# Fitting a nanobody to a glyoxalase-family enzyme

How can one binder complement both oily and polar surfaces? On this target, a catechol 2,3-dioxygenase-like lactoylglutathione lyase family enzyme, the site combines strands bearing hydrophobic side chains with loops rich in polar and charged groups. Covering the former is usually favorable, while burying the latter without partners is costly.

All structures here are computed, and each mutation's effect is inferred from the modelled interface, not measured.

Target: MQLGNFSVSLNVKDIKASKTFYENLGFTVFAGELEQNWLILKNGNSTIGLFQGMFEKNILTFNPGWDDNANTLKNFTDVRDLQKELKSKNIEIQTPADENTTGPASIILQDPDGNPILIDQHV

Starting nanobody: EVQLVESGGGLVQPGRSLTLSCAASGFDFDPYLWGWYRQAPGKQRELVAAIFLDFSNAADSVKGRFTISRDNAKNSIYLQMNSLRPEDTALYYCARFTLDIGAPSWDVWGQGTQVTVSS

The two are predicted to dock like this:
Amino acid sequence: MQLGNFSVSLNVKDIKASKTFYENLGFTVFAGELEQNWLILKNGNSTIGLFQGMFEKNILTFNPGWDDNANTLKNFTDVRDLQKELKSKNIEIQTPADENTTGPASIILQDPDGNPILIDQHV
Amino acid sequence: EVQLVESGGGLVQPGRSLTLSCAASGFDFDPYLWGWYRQAPGKQRELVAAIFLDFSNAADSVKGRFTISRDNAKNSIYLQMNSLRPEDTALYYCARFTLDIGAPSWDVWGQGTQVTVSS
Repeated sequence: MQLGNFSVSLNVKDIKASKTFYENLGFTVFAGELEQNWLILKNGNSTIGLFQGMFEKNILTFNPGWDDNANTLKNFTDVRDLQKELKSKNIEIQTPADENTTGPASIILQDPDGNPILIDQHV
Repeated sequence: EVQLVESGGGLVQPGRSLTLSCAASGFDFDPYLWGWYRQAPGKQRELVAAIFLDFSNAADSVKGRFTISRDNAKNSIYLQMNSLRPEDTALYYCARFTLDIGAPSWDVWGQGTQVTVSS
């Protein structure tokens, strides 16, 4: 089972302060619109999203079919196949993908502590 | 193509309530973040509330008074506005945000619906 590229979407209270903090950790701005309350920061292979006021829980995000620069991978586990395997392990899918489709799709689940996990395929 | 159409604005007295609606066409089940922004004359747009699945948040200035909700069966997003104040007077926009670290953006905006709170 390969989940693809990993990142975390952080709920922040003050995106300007958070930007400064993570820049001091060696992150640089990869993308974003500060006036629209979001930034994407990178340090090597590590990706962090900063989102002010958009959601109340941090979100663990995986992108099947992408590498850490959003380049399409030749070989990856389709999100619908991931869904089937997770169901066979008795893992509840809060928001399932339609298994009668191909291409981009997503699933959403929670870990046992209620932390949201987004598996979002764009290819 | 995704299109967003807001409705439910109007002129109301302070202390009253309004419900704004945002009808989406072309909506998929994709994990989009939905938000309401407002812009008063001469001011910058500000995020009022946002929702992702069952996770929602509201700006401190409206917390406890405004509630965002989503109805996937109707492809609609709502903003319940209670205890309205004159400072809530603004043009209210519904917007969609792609919460994808590889290509995030507020990529679809509605035209807006005017809310005017005055005696």

Numbering runs sequentially along each chain, not by an antibody scheme.

## Mutant 1

What does F to I at position 29, in the nanobody's CDR1, do?

Prediction: Expected binding is about unchanged, and the starting design stays. Binder F29 only grazes target P96, suggesting little to lose, although the mutant cannot be placed reliably.

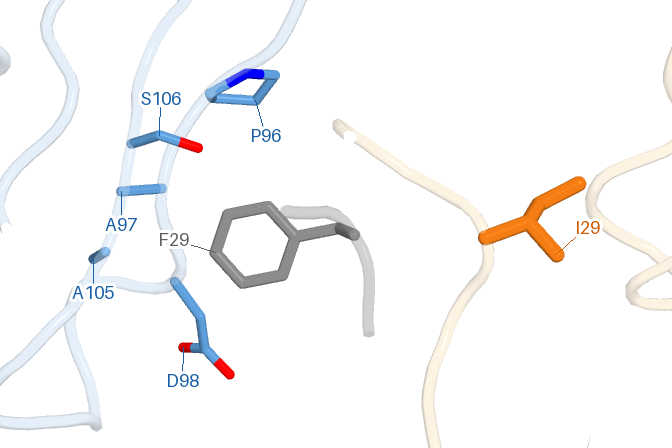
F to I at position 29, overlaid on the earlier pose, with the old side chain gray, the new one orange and target residues, including P96 and S106, blue. Each close-up shows one of several predicted models, with close polar atoms joined by dashes; the text follows the consensus of the predictions, so the two can differ.

## Mutant 2

What about L to I at position 33 (CDR1) with L to Q at position 53 (CDR2)?

Prediction: This is a comparable predicted binder, so neither mutation is kept. Either residue at 33 rests against target M54 and F55. Binder Q53 still meets target I108 and adds a hydrogen bond to T95, without evident net benefit.

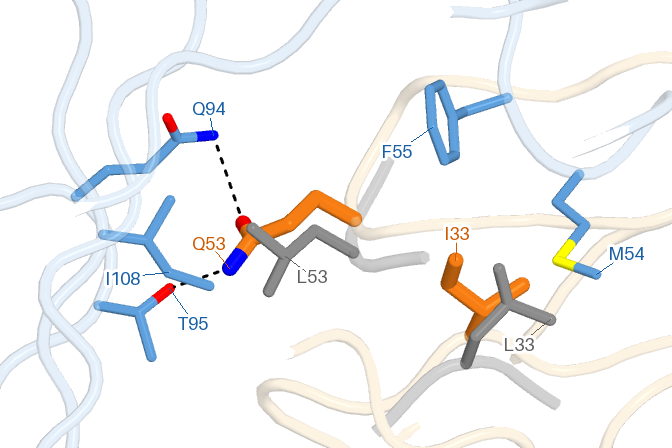
L to I at position 33 and L to Q at position 53, with target M54, F55, T95 and I108.

## Mutant 3

How does F to I at position 29 fare alongside N to Q at position 57 (CDR2)?

Prediction: Modelled binding stays about level, and the pair is dropped. Binder N57 lies against target G53 and F55, while F29 is peripheral. The mutant's placement is too uncertain to assign new contacts.

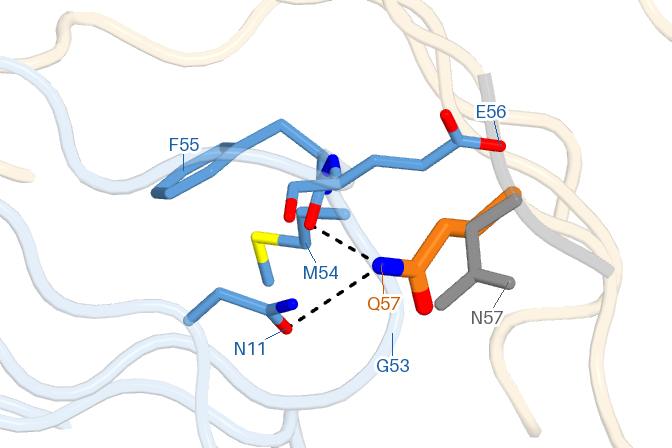
N to Q at position 57, with target G53, M54 and F55.

## Mutant 4

What follows from I to L at position 101 and G to L at position 102, both in CDR3?

Prediction: The pair is predicted to improve binding greatly, making this the best design so far. The old residues hardly reach the target. Now L101 nestles among target S7, I40, I48 and F51, while L102 meets target N5, T47, W66 and D68 through A70. Added burial probably explains the gain, though neither leucine can be credited alone.

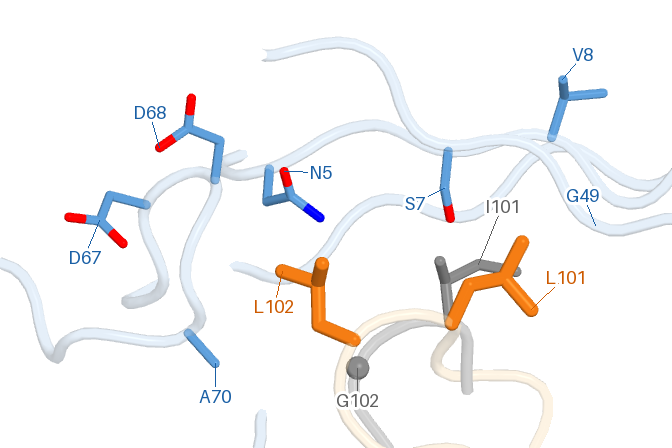
I to L at position 101 and G to L at position 102, with target N5, S7, D68 and A70.

## Mutant 5

What happens with L to H at position 102?

Prediction: The mutant is a far poorer predicted binder, so leucine stays. Histidine hydrogen-bonds to target N5 but leaves T47, D68 and N69. Hydrogen bonds from binder L99 and D100 to target T61 and N63 also disappear, suggesting an unsettled loop.

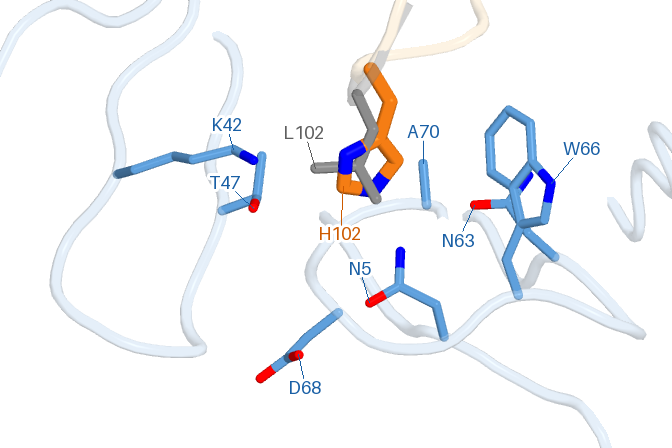
L to H at position 102, with target N5, W66 and A70.

## Mutant 6

How does F to D at position 55, in CDR2, play out?

Prediction: It is predicted to improve binding and is carried forward. The phenylalanine leans on target K57 and P116. Aspartate instead sits against target F55 and E56 and hydrogen-bonds to the backbone of E56 and K57. This loop apparently suits a short hydrogen-bond acceptor.

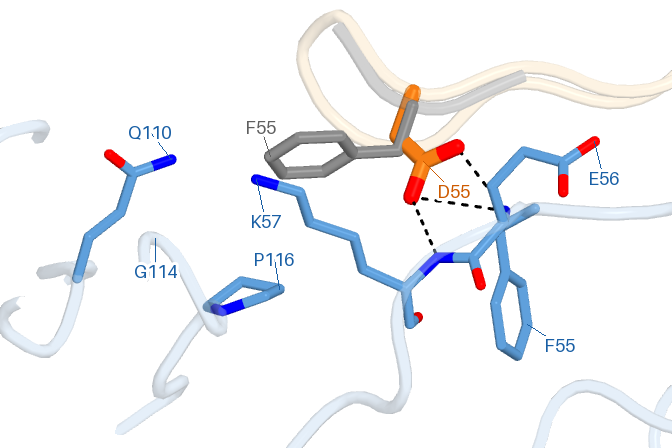
F to D at binder position 55, with target F55, E56, K57 and P116.

## Mutant 7

What is the effect of L to Y at position 102?

Prediction: Tyrosine is predicted to impair binding and is not kept. It retains target W66 and A70, reaches K42 and hydrogen-bonds to N5, but gives up T47, D68 and N69. As with histidine, the loop's bonds to target T61 and N63 vanish, so rigid rings may fit poorly here.

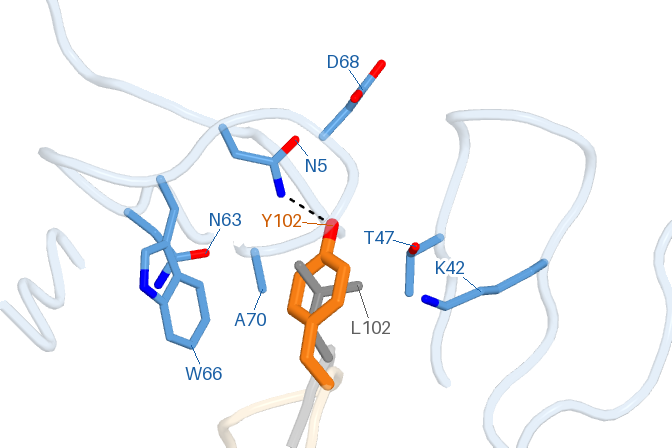
L to Y at position 102, with target N5, K42 and W66.

## Mutant 8

What comes of L to K at position 99 with D to S at position 100, in CDR3?

Prediction: A much poorer predicted binder results, and both are discarded. Binder K99 still touches target F51 but lacks leucine's backbone bond to T61. Serine stays beside target H122 without aspartate's hydrogen bonds to it and N63. Either the lost bonds or a charge among hydrophobic neighbors could be responsible.

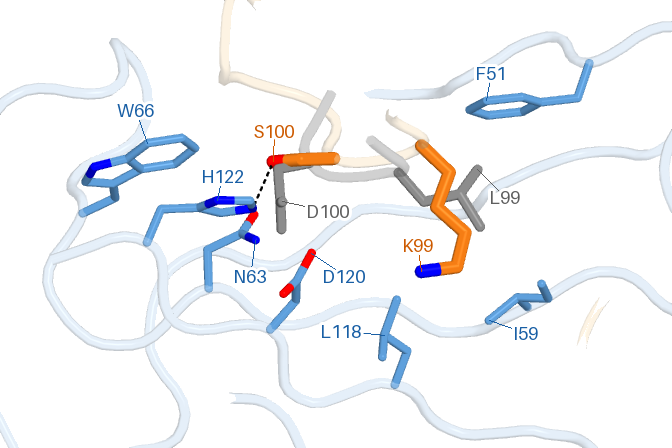
L to K at position 99 and D to S at position 100, with target F51, N63 and H122.

## Mutant 9

What does L to G at position 101 do?

Prediction: It is predicted to impair binding severely, so L101 remains. Glycine only brushes target S7 and I40 and loses I48 and F51, probably leaving empty the space that leucine fills.

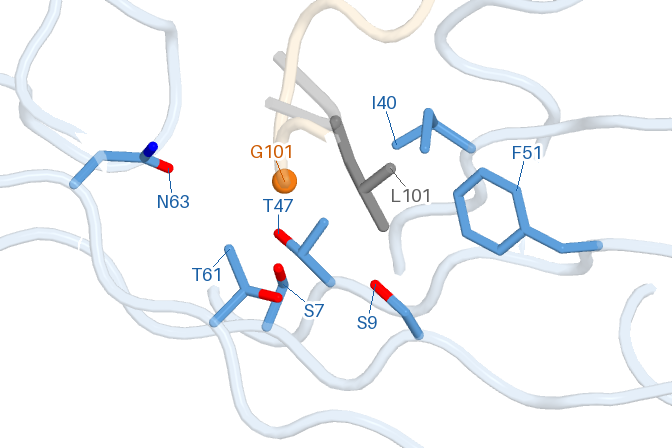
L to G at position 101, with target S7, I40 and F51.

## Mutant 10

How about F to L at position 97 with D to Y at position 100, both in CDR3?

Prediction: This is a far poorer predicted binder than the best design so far, which stands. Binder L97 preserves contact with target W38 and F51. Tyrosine lies against target N63 and W66 but forfeits the hydrogen bonds to N63 and H122, a plausible cause that this pair cannot isolate.

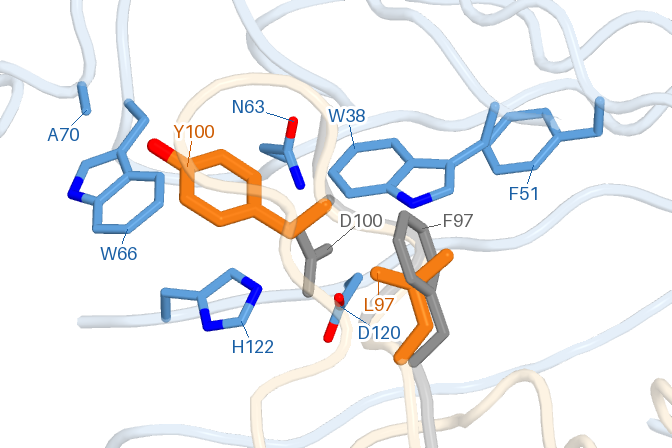
F to L at position 97 and D to Y at position 100, with target W38, F51, N63 and W66.

## Mutant 11

What if L to R at position 53 accompanies L to I at position 99?

Prediction: Computed binding hardly shifts, and neither is adopted. Arginine keeps leucine's contact with target I108 and hydrogen-bonds to T95, while binder I99 loses target F51 and the backbone bond to T61. These effects may cancel, or both may be small.

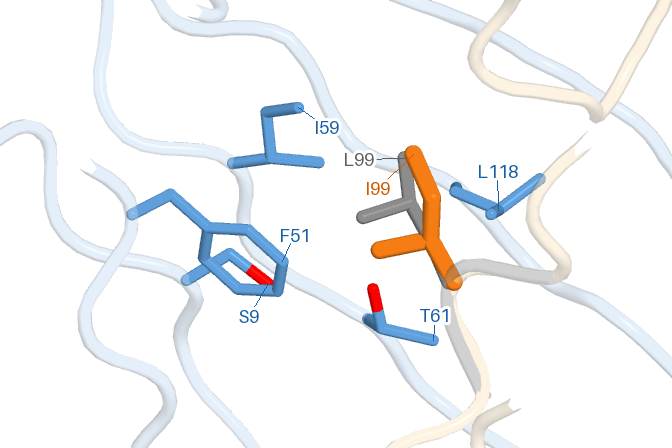
L to I at position 99, with target F51, I59 and T61.

## Mutant 12

Where do A to Y at position 50 and D to K at position 55, in CDR2, lead?

Prediction: Together they are predicted to impair binding sharply and are dropped. Alanine touches target M54, whereas tyrosine also reaches target G53 and F55 and hydrogen-bonds to E56. Lysine loses aspartate's bonds and finds no stable partner, and binder N57 leaves target G53 and M54. Crowding, lost bonds or both may be to blame.

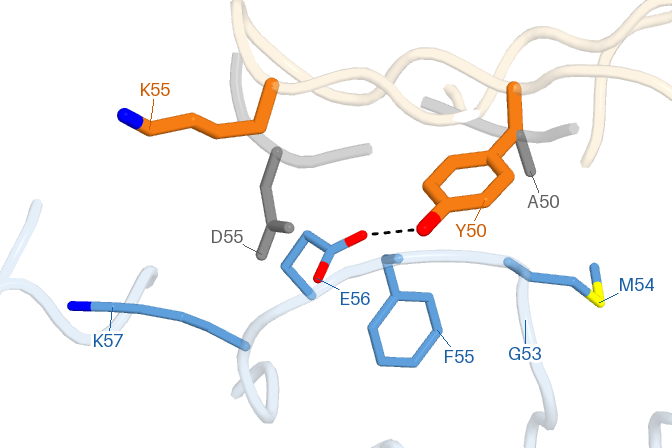
A to Y at position 50 and D to K at position 55, with target G53 through K57.

## Mutant 13

What happens with P to G at position 104, in CDR3?

Prediction: The mutant is a better predicted binder and becomes the best design so far. Proline presses against target W38 and I40, which glycine merely skims, so local contacts do not explain the gain. Flexibility may let the loop resettle: binder D100, L101 and L102 gain target W66, T47 and K42, respectively, although L102 leaves target N5.

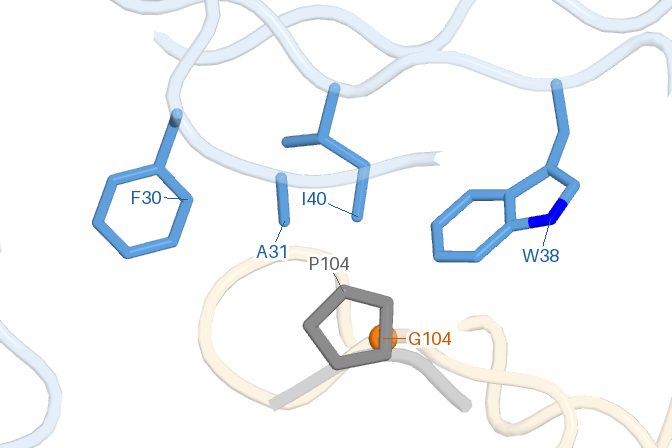
P to G at position 104, with target W38 and I40.

## Mutant 14

What about L to I at position 33 with D to A at position 107 (CDR3)?

Prediction: Expected binding is much the same, and neither is retained. Isoleucine matches leucine's contacts with target F51, M54 and F55. Binder D107 has no consistent partner, and alanine scarcely reaches target W38.

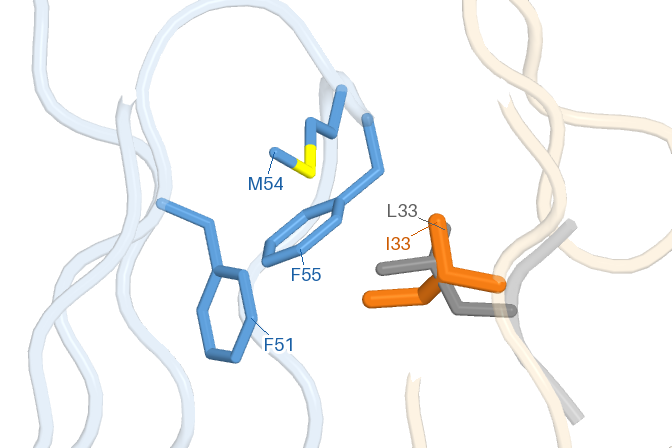
L to I at position 33, with target F51, M54 and F55.

## Mutant 15

How does T to S at position 98, in CDR3, fare?

Prediction: It gives a similar predicted binder, so threonine stays. Neither residue holds a lasting target contact. A hydrogen bond to target Q36 is lost at binder Y37 and another gained at binder R45.

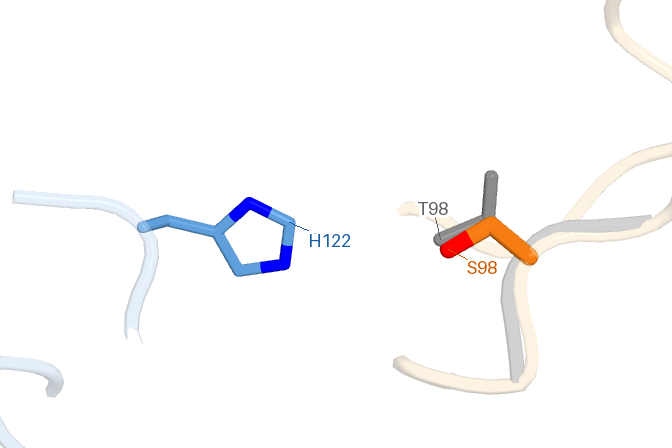
T to S at position 98, with target H122.

## Mutant 16

What does P to T at position 31, in CDR1, do?

Prediction: It leaves modelled binding about even and is not kept. Threonine settles against target L118, which proline only grazes. Binder D28 and D30 gain hydrogen bonds to target S106 and T95, but the contacts do not reveal why no benefit follows.

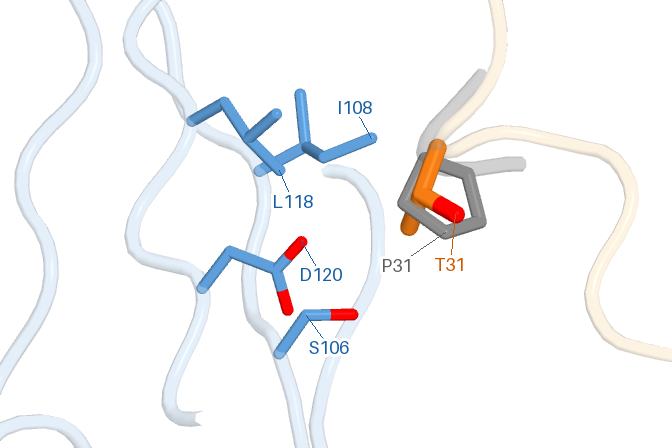
P to T at position 31, with target S106 and L118.

## What does this target want from a binder?

The best design overall is mutant 13, a far better predicted binder than the start. It carries F to D at position 55, I to L at position 101, G to L at position 102 and P to G at position 104.

Final nanobody: EVQLVESGGGLVQPGRSLTLSCAASGFDFDPYLWGWYRQAPGKQRELVAAIFLDDSNAADSVKGRFTISRDNAKNSIYLQMNSLRPEDTALYYCARFTLDLLAGSWDVWGQGTQVTVSS

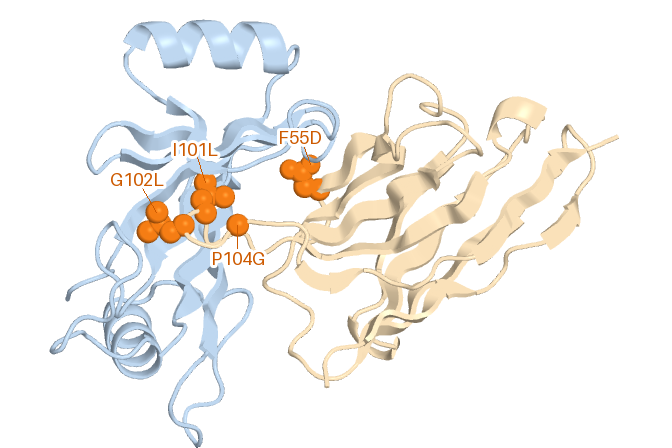
The final complex, with the target pale blue, the binder pale orange and side chains that differ from the start as orange spheres.

The predictions favor a CDR3 with leucine at 101, against target I40, I48 and F51, leucine at 102, beside target W66, and glycine at 104. They also favor aspartate at 55, bonding to the backbone of target E56 and K57, and probably at 100, bonding to target N63 and H122, although that position is only changed in pairs.

Binder L33, A50, F97 and W106 cover the hydrophobic patch formed by target W38, F51, M54 and F55. Binder positions 31, 33, 53, 98 and 107 appear to tolerate the substitutions tried.

The predictions argue against glycine at 101 and histidine or tyrosine at 102, where a new hydrogen bond seems not to repay a poorer fit. More tentatively, because the mutations come paired, they discourage lysine at 55 or 99, tyrosine at 50 and replacing D100.